The target is a bacterial Smr domain-containing protein.

Target sequence: MRRNEHQSKRIKVQDEIRLRQLTVDEALFRLEQYLHDAFMAGLIQVIVIHGKGTGTLRRAIQKVLAEHPLVKSFRLGEYGEGGAGVTIVQLADK

Starting nanobody sequence: QVQLQESGGGLVQPGGSLRLSCAASGTAVSRSALGWYRQAPGKERELVASILYLGSTNYAESVEGRFTISRDNVKNTLYLQMNSLKPEDTAMYYCRDEISGSWGQGTQVTVSS

This is the structural model for those sequences.
Amino acid sequence: MRRNEHQSKRIKVQDEIRLRQLTVDEALFRLEQYLHDAFMAGLIQVIVIHGKGTGTLRRAIQKVLAEHPLVKSFRLGEYGEGGAGVTIVQLADK
Amino acid sequence: QVQLQESGGGLVQPGGSLRLSCAASGTAVSRSALGWYRQAPGKERELVASILYLGSTNYAESVEGRFTISRDNVKNTLYLQMNSLKPEDTAMYYCRDEISGSWGQGTQVTVSS
């Protein structure tokens, strides 16, 4: 996190978010704020790390992504990208 | 050409309630990130409450439990229900569309004994 001398708080937005081992409610809350922040920062592609597990968290996340105004498209990761433990998200054009 | 117009401010006694409205055009309140901010004399403008794309809300600690942000998709209007008002809530209140950065003109809320 980088702070300017004008005492405003700056948050550097990463191109990935880790939501593993969170409850569905906690994960979705963080995801919505993260997508807003990522979009405002001008990111075009982000990686949502949810893990494989039973698939409950993955499915909840993907349901939200399917209806989110800022999401252009998404897919599961491929080999070398984290596989089924991640979802790759393309954000809408600003 | 997002345009925002606040209303509903006024003079109220401590413990009273007010409901602020923010009529929007050029954006859909149901599909945007929106916020209420306030600025008291001599202070910086501060976030009071926000509502995100899918309905998640955030509140400043000083108003949590007393204020409620909401929106009406039919009227394309953002609301701030303010209960248990305190003199410290006296300020000019502004709505903002976080995507465009547009501000309304503000509505004055004055809480005095």

All structures and binding effects described here were computed rather than measured.

The first design, L52Y/E98K (numbered sequentially along the chain), was strongly disfavored by the calculation. In the starting nanobody, L52 of CDR2 lay against the target's helical residues E32 and Q33, while E98 of CDR3 only grazed target H36 and M40. The variant had no reliable binding pose, so the added bulk at 52 and the charge reversal at 98 both remained possible causes.

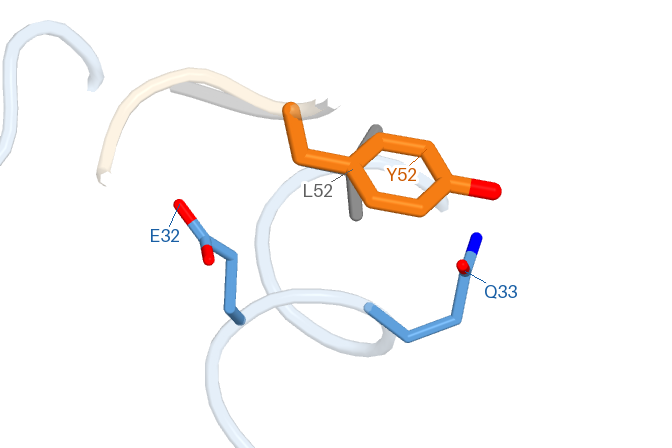
L52Y overlaid on the earlier pose near target E32 and Q33, with the old side chain in gray, the new one in orange and target residues in blue. Dashes in these pictures mark polar contacts in a single prediction; a bond that most other predictions lack is treated as absent in the text.

The CDR2 swaps Y53R/L54Y were expected to reduce affinity greatly. Y53 had hydrogen-bonded to target H36 and rested against H36 and the loop residues H68, P69 and L70. L54 had touched target E32, V64 and H68, and both binder residues had made backbone hydrogen bonds to E32. With both replaced, the nanobody could not be placed with confidence.

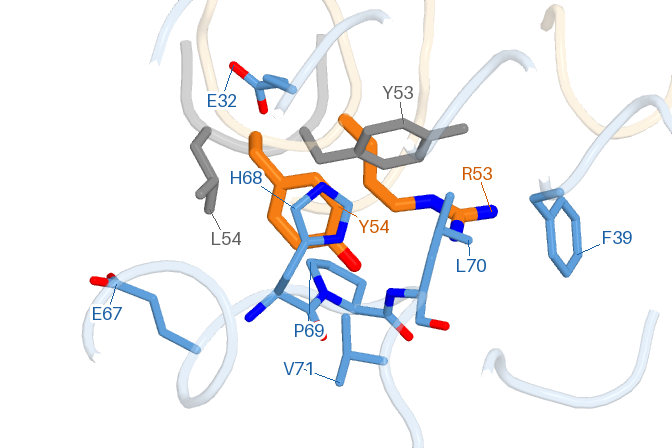
Y53R/L54Y overlaid on the earlier pose near target E32, H68, P69 and L70.

Y53D, on its own, was heavily disfavored by the calculation, and again no dependable pose emerged. Aspartate probably could not cover the target's H68–L70 loop as the tyrosine ring had, and it would have brought a negative charge close to target E32.

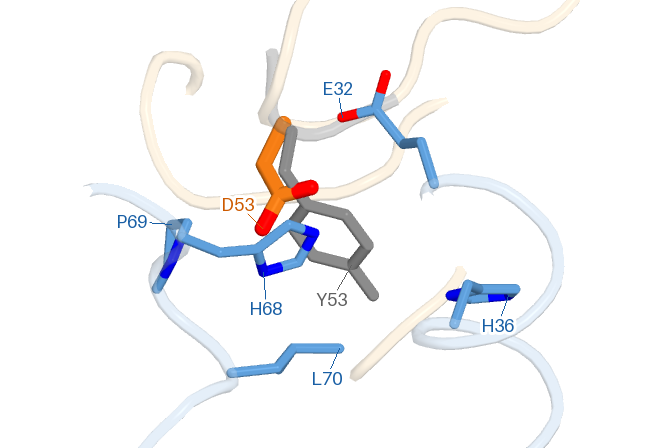
Y53D overlaid on the earlier pose near target E32, H36 and P69.

L54F was expected to reduce affinity. Phenylalanine kept the backbone hydrogen bond to target E32 and the packing on E32 and V64, but lost H68. Binder R31, in CDR1, left target P69, and Y53 stopped packing on H36, although new contacts formed elsewhere. The rigid ring may have fitted this site less well than leucine.

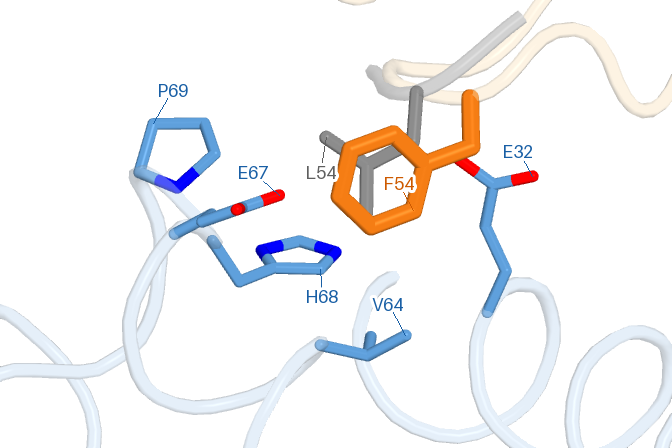
L54F beside target E32, V64 and H68.

The calculation also disfavored Y53W. Tryptophan retained the backbone bond to target E32 and lay against E67, H68 and P69, but gave up L70 and the hydrogen bond to H36. Binder R31 and I99 lost their contacts with target P69 and F39, respectively. A larger ring without the hydroxyl appeared to be a poor substitute for tyrosine.

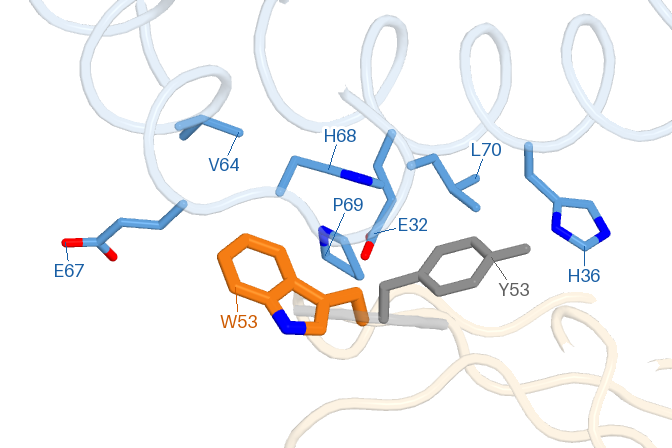
Y53W with target H36, E67, H68 and P69.

I99Y, in CDR3, was expected to enhance affinity. Isoleucine had touched target F39, whereas tyrosine settled against P69 and L70, where a flat ring plausibly covered the nonpolar surface well. Binder Y53 released target H36 and L70 and hydrogen-bonded to the backbone of E67, while binder L52 gained H36 and N58 bonded to target Q33. This became the best design so far.

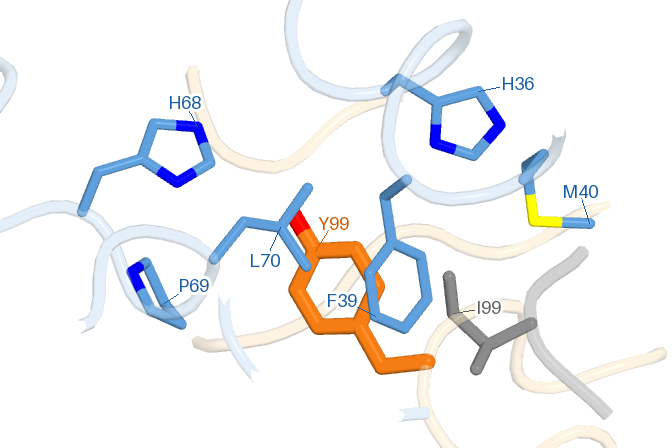
I99Y with target F39, P69 and L70.

Added to that design, S56K/E98D was favored by the calculation and carried forward. Serine 56, in CDR2, had hydrogen-bonded to target E32. Lysine kept the backbone bond, extended along F29, E32 and Q33, and hydrogen-bonded to Q33. At 98, glutamate had simply rested on target H36, while the shorter aspartate also hydrogen-bonded to it and touched M40. Either the broader coverage or the better-placed carboxylate could have accounted for the gain.

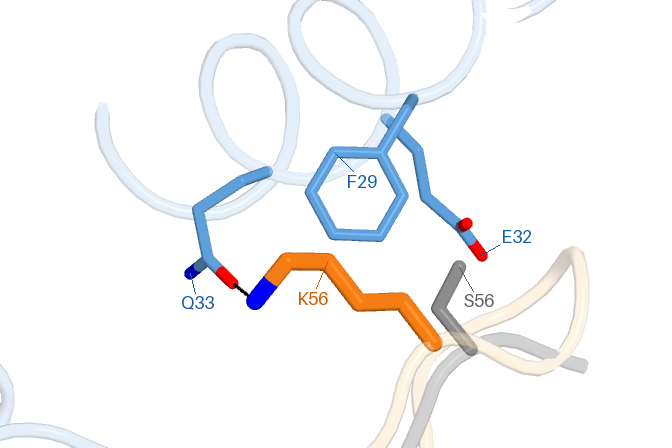
S56K beside target F29, E32 and Q33.

Next came L54R/K56F, which was expected to enhance affinity further. Leucine 54 had by then been touching only target E32. Arginine kept the backbone bond there, packed on E32 and V64, and formed a salt bridge with E67. Phenylalanine 56 lay against target F29 and E32, giving up the lysine's hydrogen bonds. The pose shifted, and binder G55 lost its backbone bond to E32, but R31 gained a salt bridge to E67 and Y53 now bonded to that residue's side chain. Charge pairing and aromatic packing were both plausible contributors, and the two swaps were kept together in the best design so far.

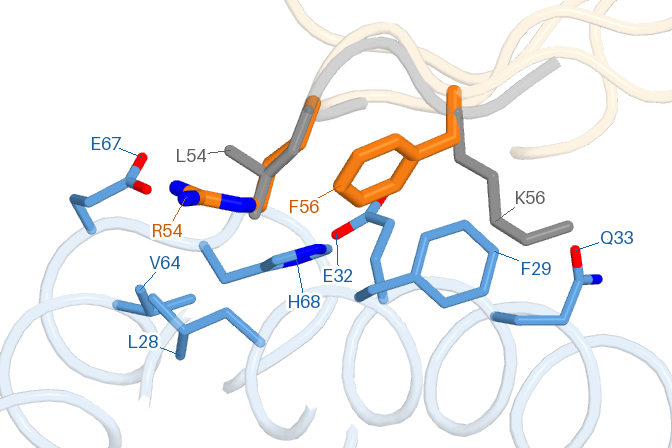
L54R/K56F with target F29, E32, V64 and E67.

Y53R/R96K was sharply disfavored by the calculation. Y53 had been hydrogen-bonding to target E32 and E67 and packing on E67, H68 and P69, whereas R96 of CDR3 scarcely reached target M40. No credible pose was found. Loss of the tyrosine seemed the likelier cause, although arginine at 53 was never tested alone.

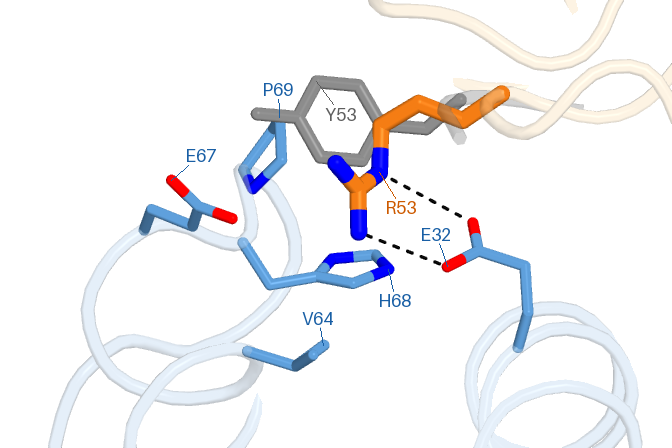
Y53R near target E32, E67, H68 and P69.

A large reduction in affinity was expected for R54H/N58Y. Histidine hydrogen-bonded to target E32 and E67, but lacked the arginine's salt bridge and its contact with V64. Binder R31 also lost its bonds to E67. At 58, in CDR2, tyrosine preserved the hydrogen bond to target Q33 and added packing there. Weaker charge pairing around E67 may have mattered, but the two swaps could not be separated.

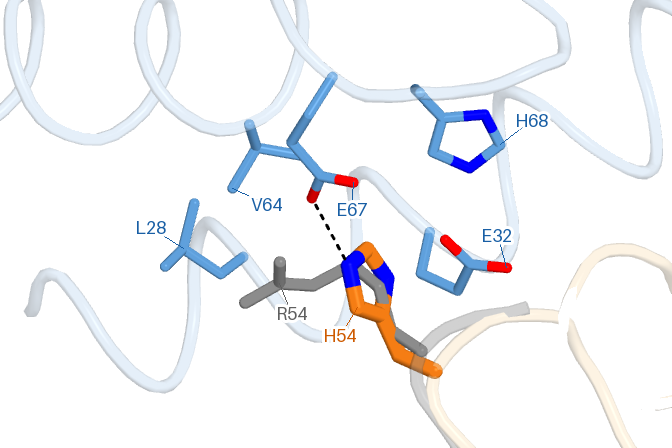
R54H with target E32, V64 and E67.

The calculation strongly disfavored N58Y/R96I as well. Tyrosine again bonded to target Q33 and now packed on both F29 and Q33, while isoleucine 96 made no consistent contact with the target. The pose moved, and the salt bridge from binder R31 to target E67 disappeared. That bridge was lost in both designs carrying Y58, which suggested, without proving, that a ring here disturbed the fit across the interface.

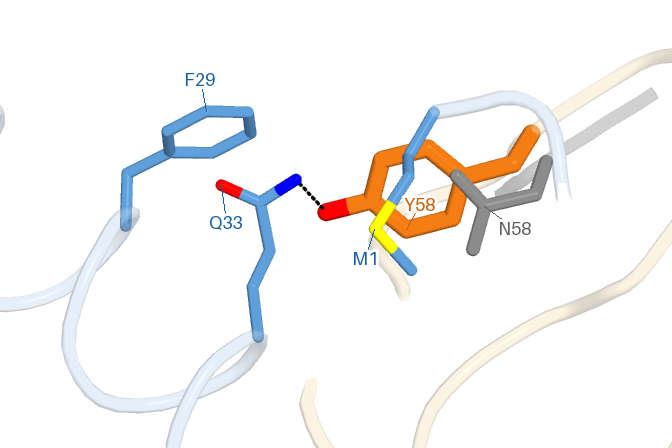
N58Y beside target F29 and Q33.

L52F/F56R was expected to reduce affinity substantially. Phenylalanine 52 touched the same target residues as leucine had (E32, Q33 and H36). Arginine 56 lay against F29 and Q33, losing the contact with E32 and forming no salt bridge. Farther away, binder R31 lost its bridge to target E67, and Y53 its hydrogen bond and packing there. Positive charge at 56 was an unlikely explanation by itself, since lysine had been part of a favored design.

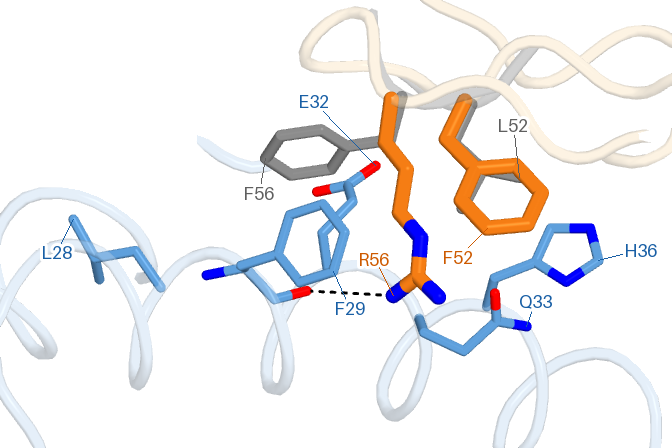
L52F/F56R with target F29, E32, Q33 and H36.

The single swap R54P was strongly disfavored by the calculation. Proline still touched target E32, but lost V64, the salt bridge to E67 and the backbone hydrogen bond, which it has no amide hydrogen to donate. As the pose shifted, binder L52 and Y53 lost their packing and backbone bond to E32, respectively, and R31 lost its salt bridge. Position 54 therefore seemed to contribute through both backbone and side chain.

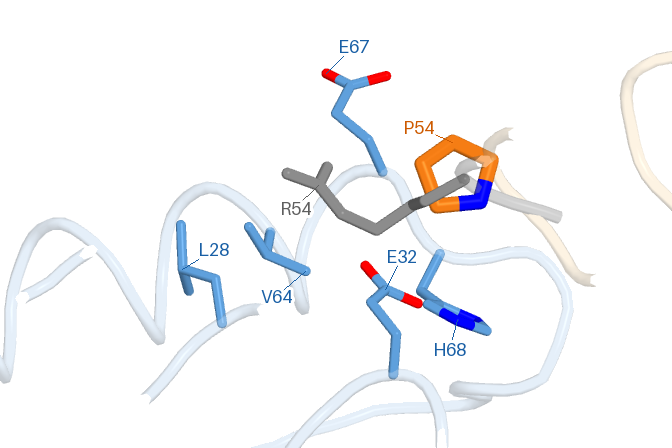
R54P with target E32, V64 and E67.

With D98F, affinity was expected to fall steeply. Aspartate had hydrogen-bonded to target H36 and nestled against H36 and M40, and its replacement left no trustworthy pose. A phenyl ring could not supply that bond and may have been too large for the space, despite the nonpolar methionine nearby.

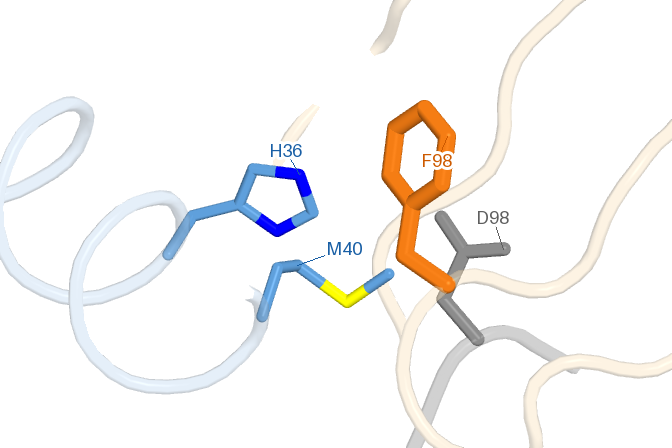
D98F near target H36 and M40.

Y99M was markedly disfavored by the calculation. Methionine held on to target L70 but not P69, and the pose shifted. Binder Y53 returned to target H36 and lost its hydrogen bond to E67, as did R31, whose salt bridge also broke. Because Y53 had likewise bonded to H36 when 99 was isoleucine, the ring at 99 appeared to help orient CDR2 toward E67.

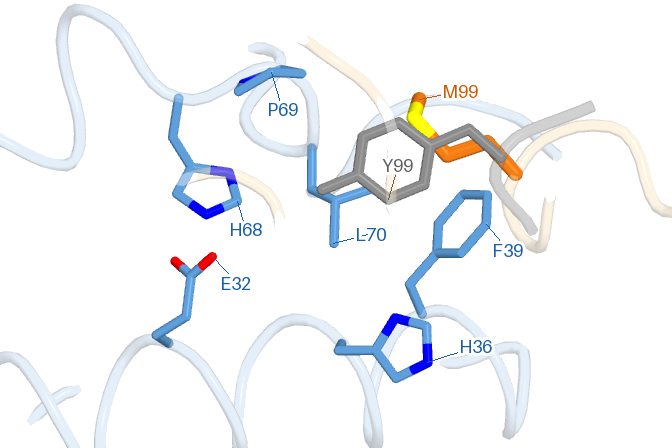
Y99M with target H36, P69 and L70.

L52G was expected to reduce affinity severely. It removed the side chain that had lain across target E32, Q33 and H36, and the complex could no longer be modelled with confidence. Glycine probably left a gap against the helix and may also have loosened CDR2.

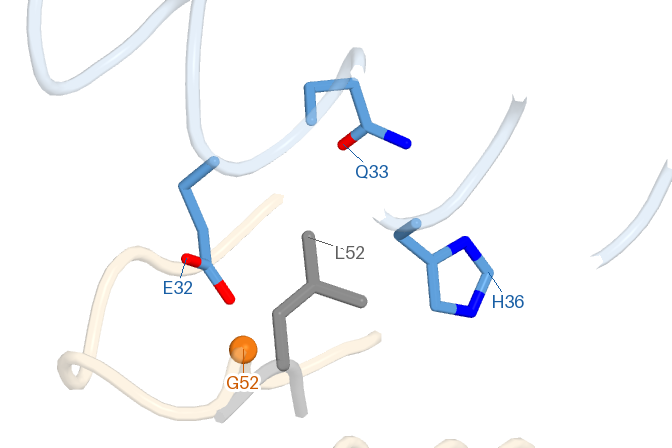
L52G near target E32, Q33 and H36.

The pair R54G/Y99R was heavily disfavored by the calculation and yielded no convincing pose. Glycine removed the side chain that had reached target V64 and E67, while arginine put a charge where tyrosine had covered P69 and L70. Other swaps at each position had already been costly alone, so both may have contributed.

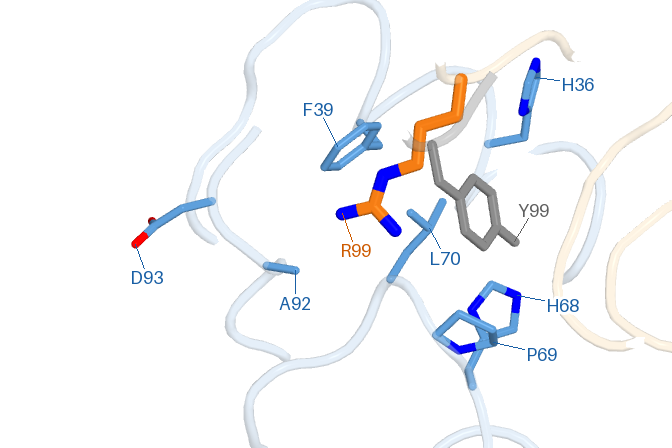
Y99R near target P69 and L70.

For Y53L/N58R, the calculation pointed to reduced affinity. Leucine kept the backbone bond to target E32 and the packing on H68 and P69, but lost E67. Arginine 58 preserved the hydrogen bond to target Q33, packed against it and added a salt bridge to D37. Meanwhile binder R31 lost its bridge to E67, and R54 its backbone bond to E32. The new charge pair apparently did not offset these losses.

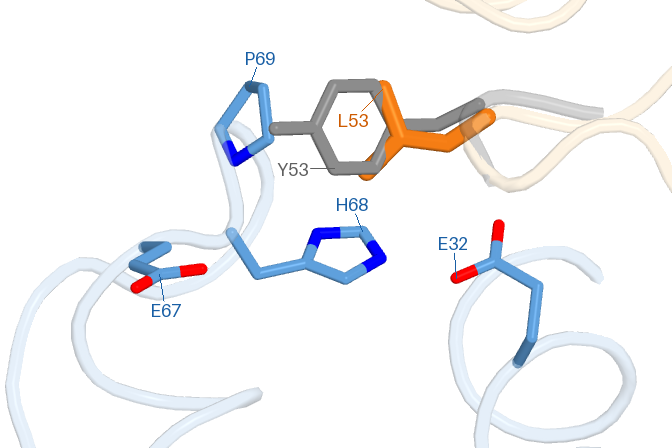
Y53L with target E32, E67, H68 and P69.

The best design overall thus carried L54R/S56F/E98D/I99Y. It was strongly favored by the calculation over the starting nanobody, and its interface was predicted with confidence.

Final nanobody sequence: QVQLQESGGGLVQPGGSLRLSCAASGTAVSRSALGWYRQAPGKERELVASILYRGFTNYAESVEGRFTISRDNVKNTLYLQMNSLKPEDTAMYYCRDDYSGSWGQGTQVTVSS

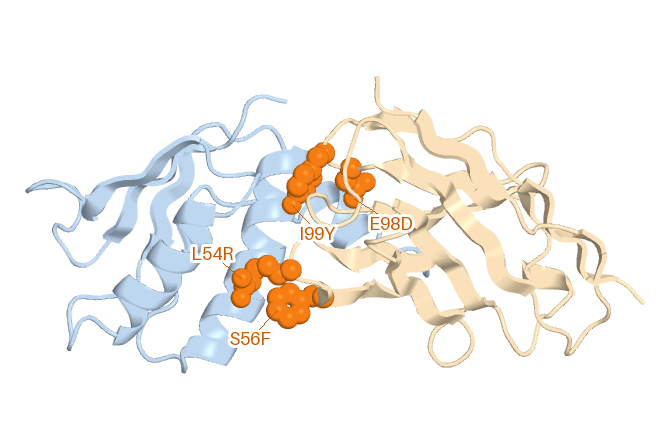
The final complex, with the target in pale blue, the binder in pale orange and side chains that differ from the start as orange spheres.

For this target, the predictions favored an interface carried by CDR2 and supported by CDR3. Along the target's F29–M40 helix, they favored leucine at binder position 52 and a small hydrogen-bond acceptor, aspartate, at 98, facing H36. The best design also placed an aromatic ring at 56 against target F29 and kept asparagine at 58 bonded to Q33, though neither was tested in isolation. The backbone at binder positions 53 and 54 needed, by inference, to remain available to target E32. Around target E67, the preferred arrangement combined arginines at 31 and 54 with tyrosine at 53, and a second tyrosine at 99 covered target P69 and L70.

The predictions argued against replacing either tyrosine, against glycine at 52, proline or phenylalanine at 54, and a bulky nonpolar ring at 98. Larger residues at 52 and 58 appeared only in disfavored pairs and were best treated with caution. New local contacts were not enough to raise predicted affinity when the bonds to target E32 or E67 gave way.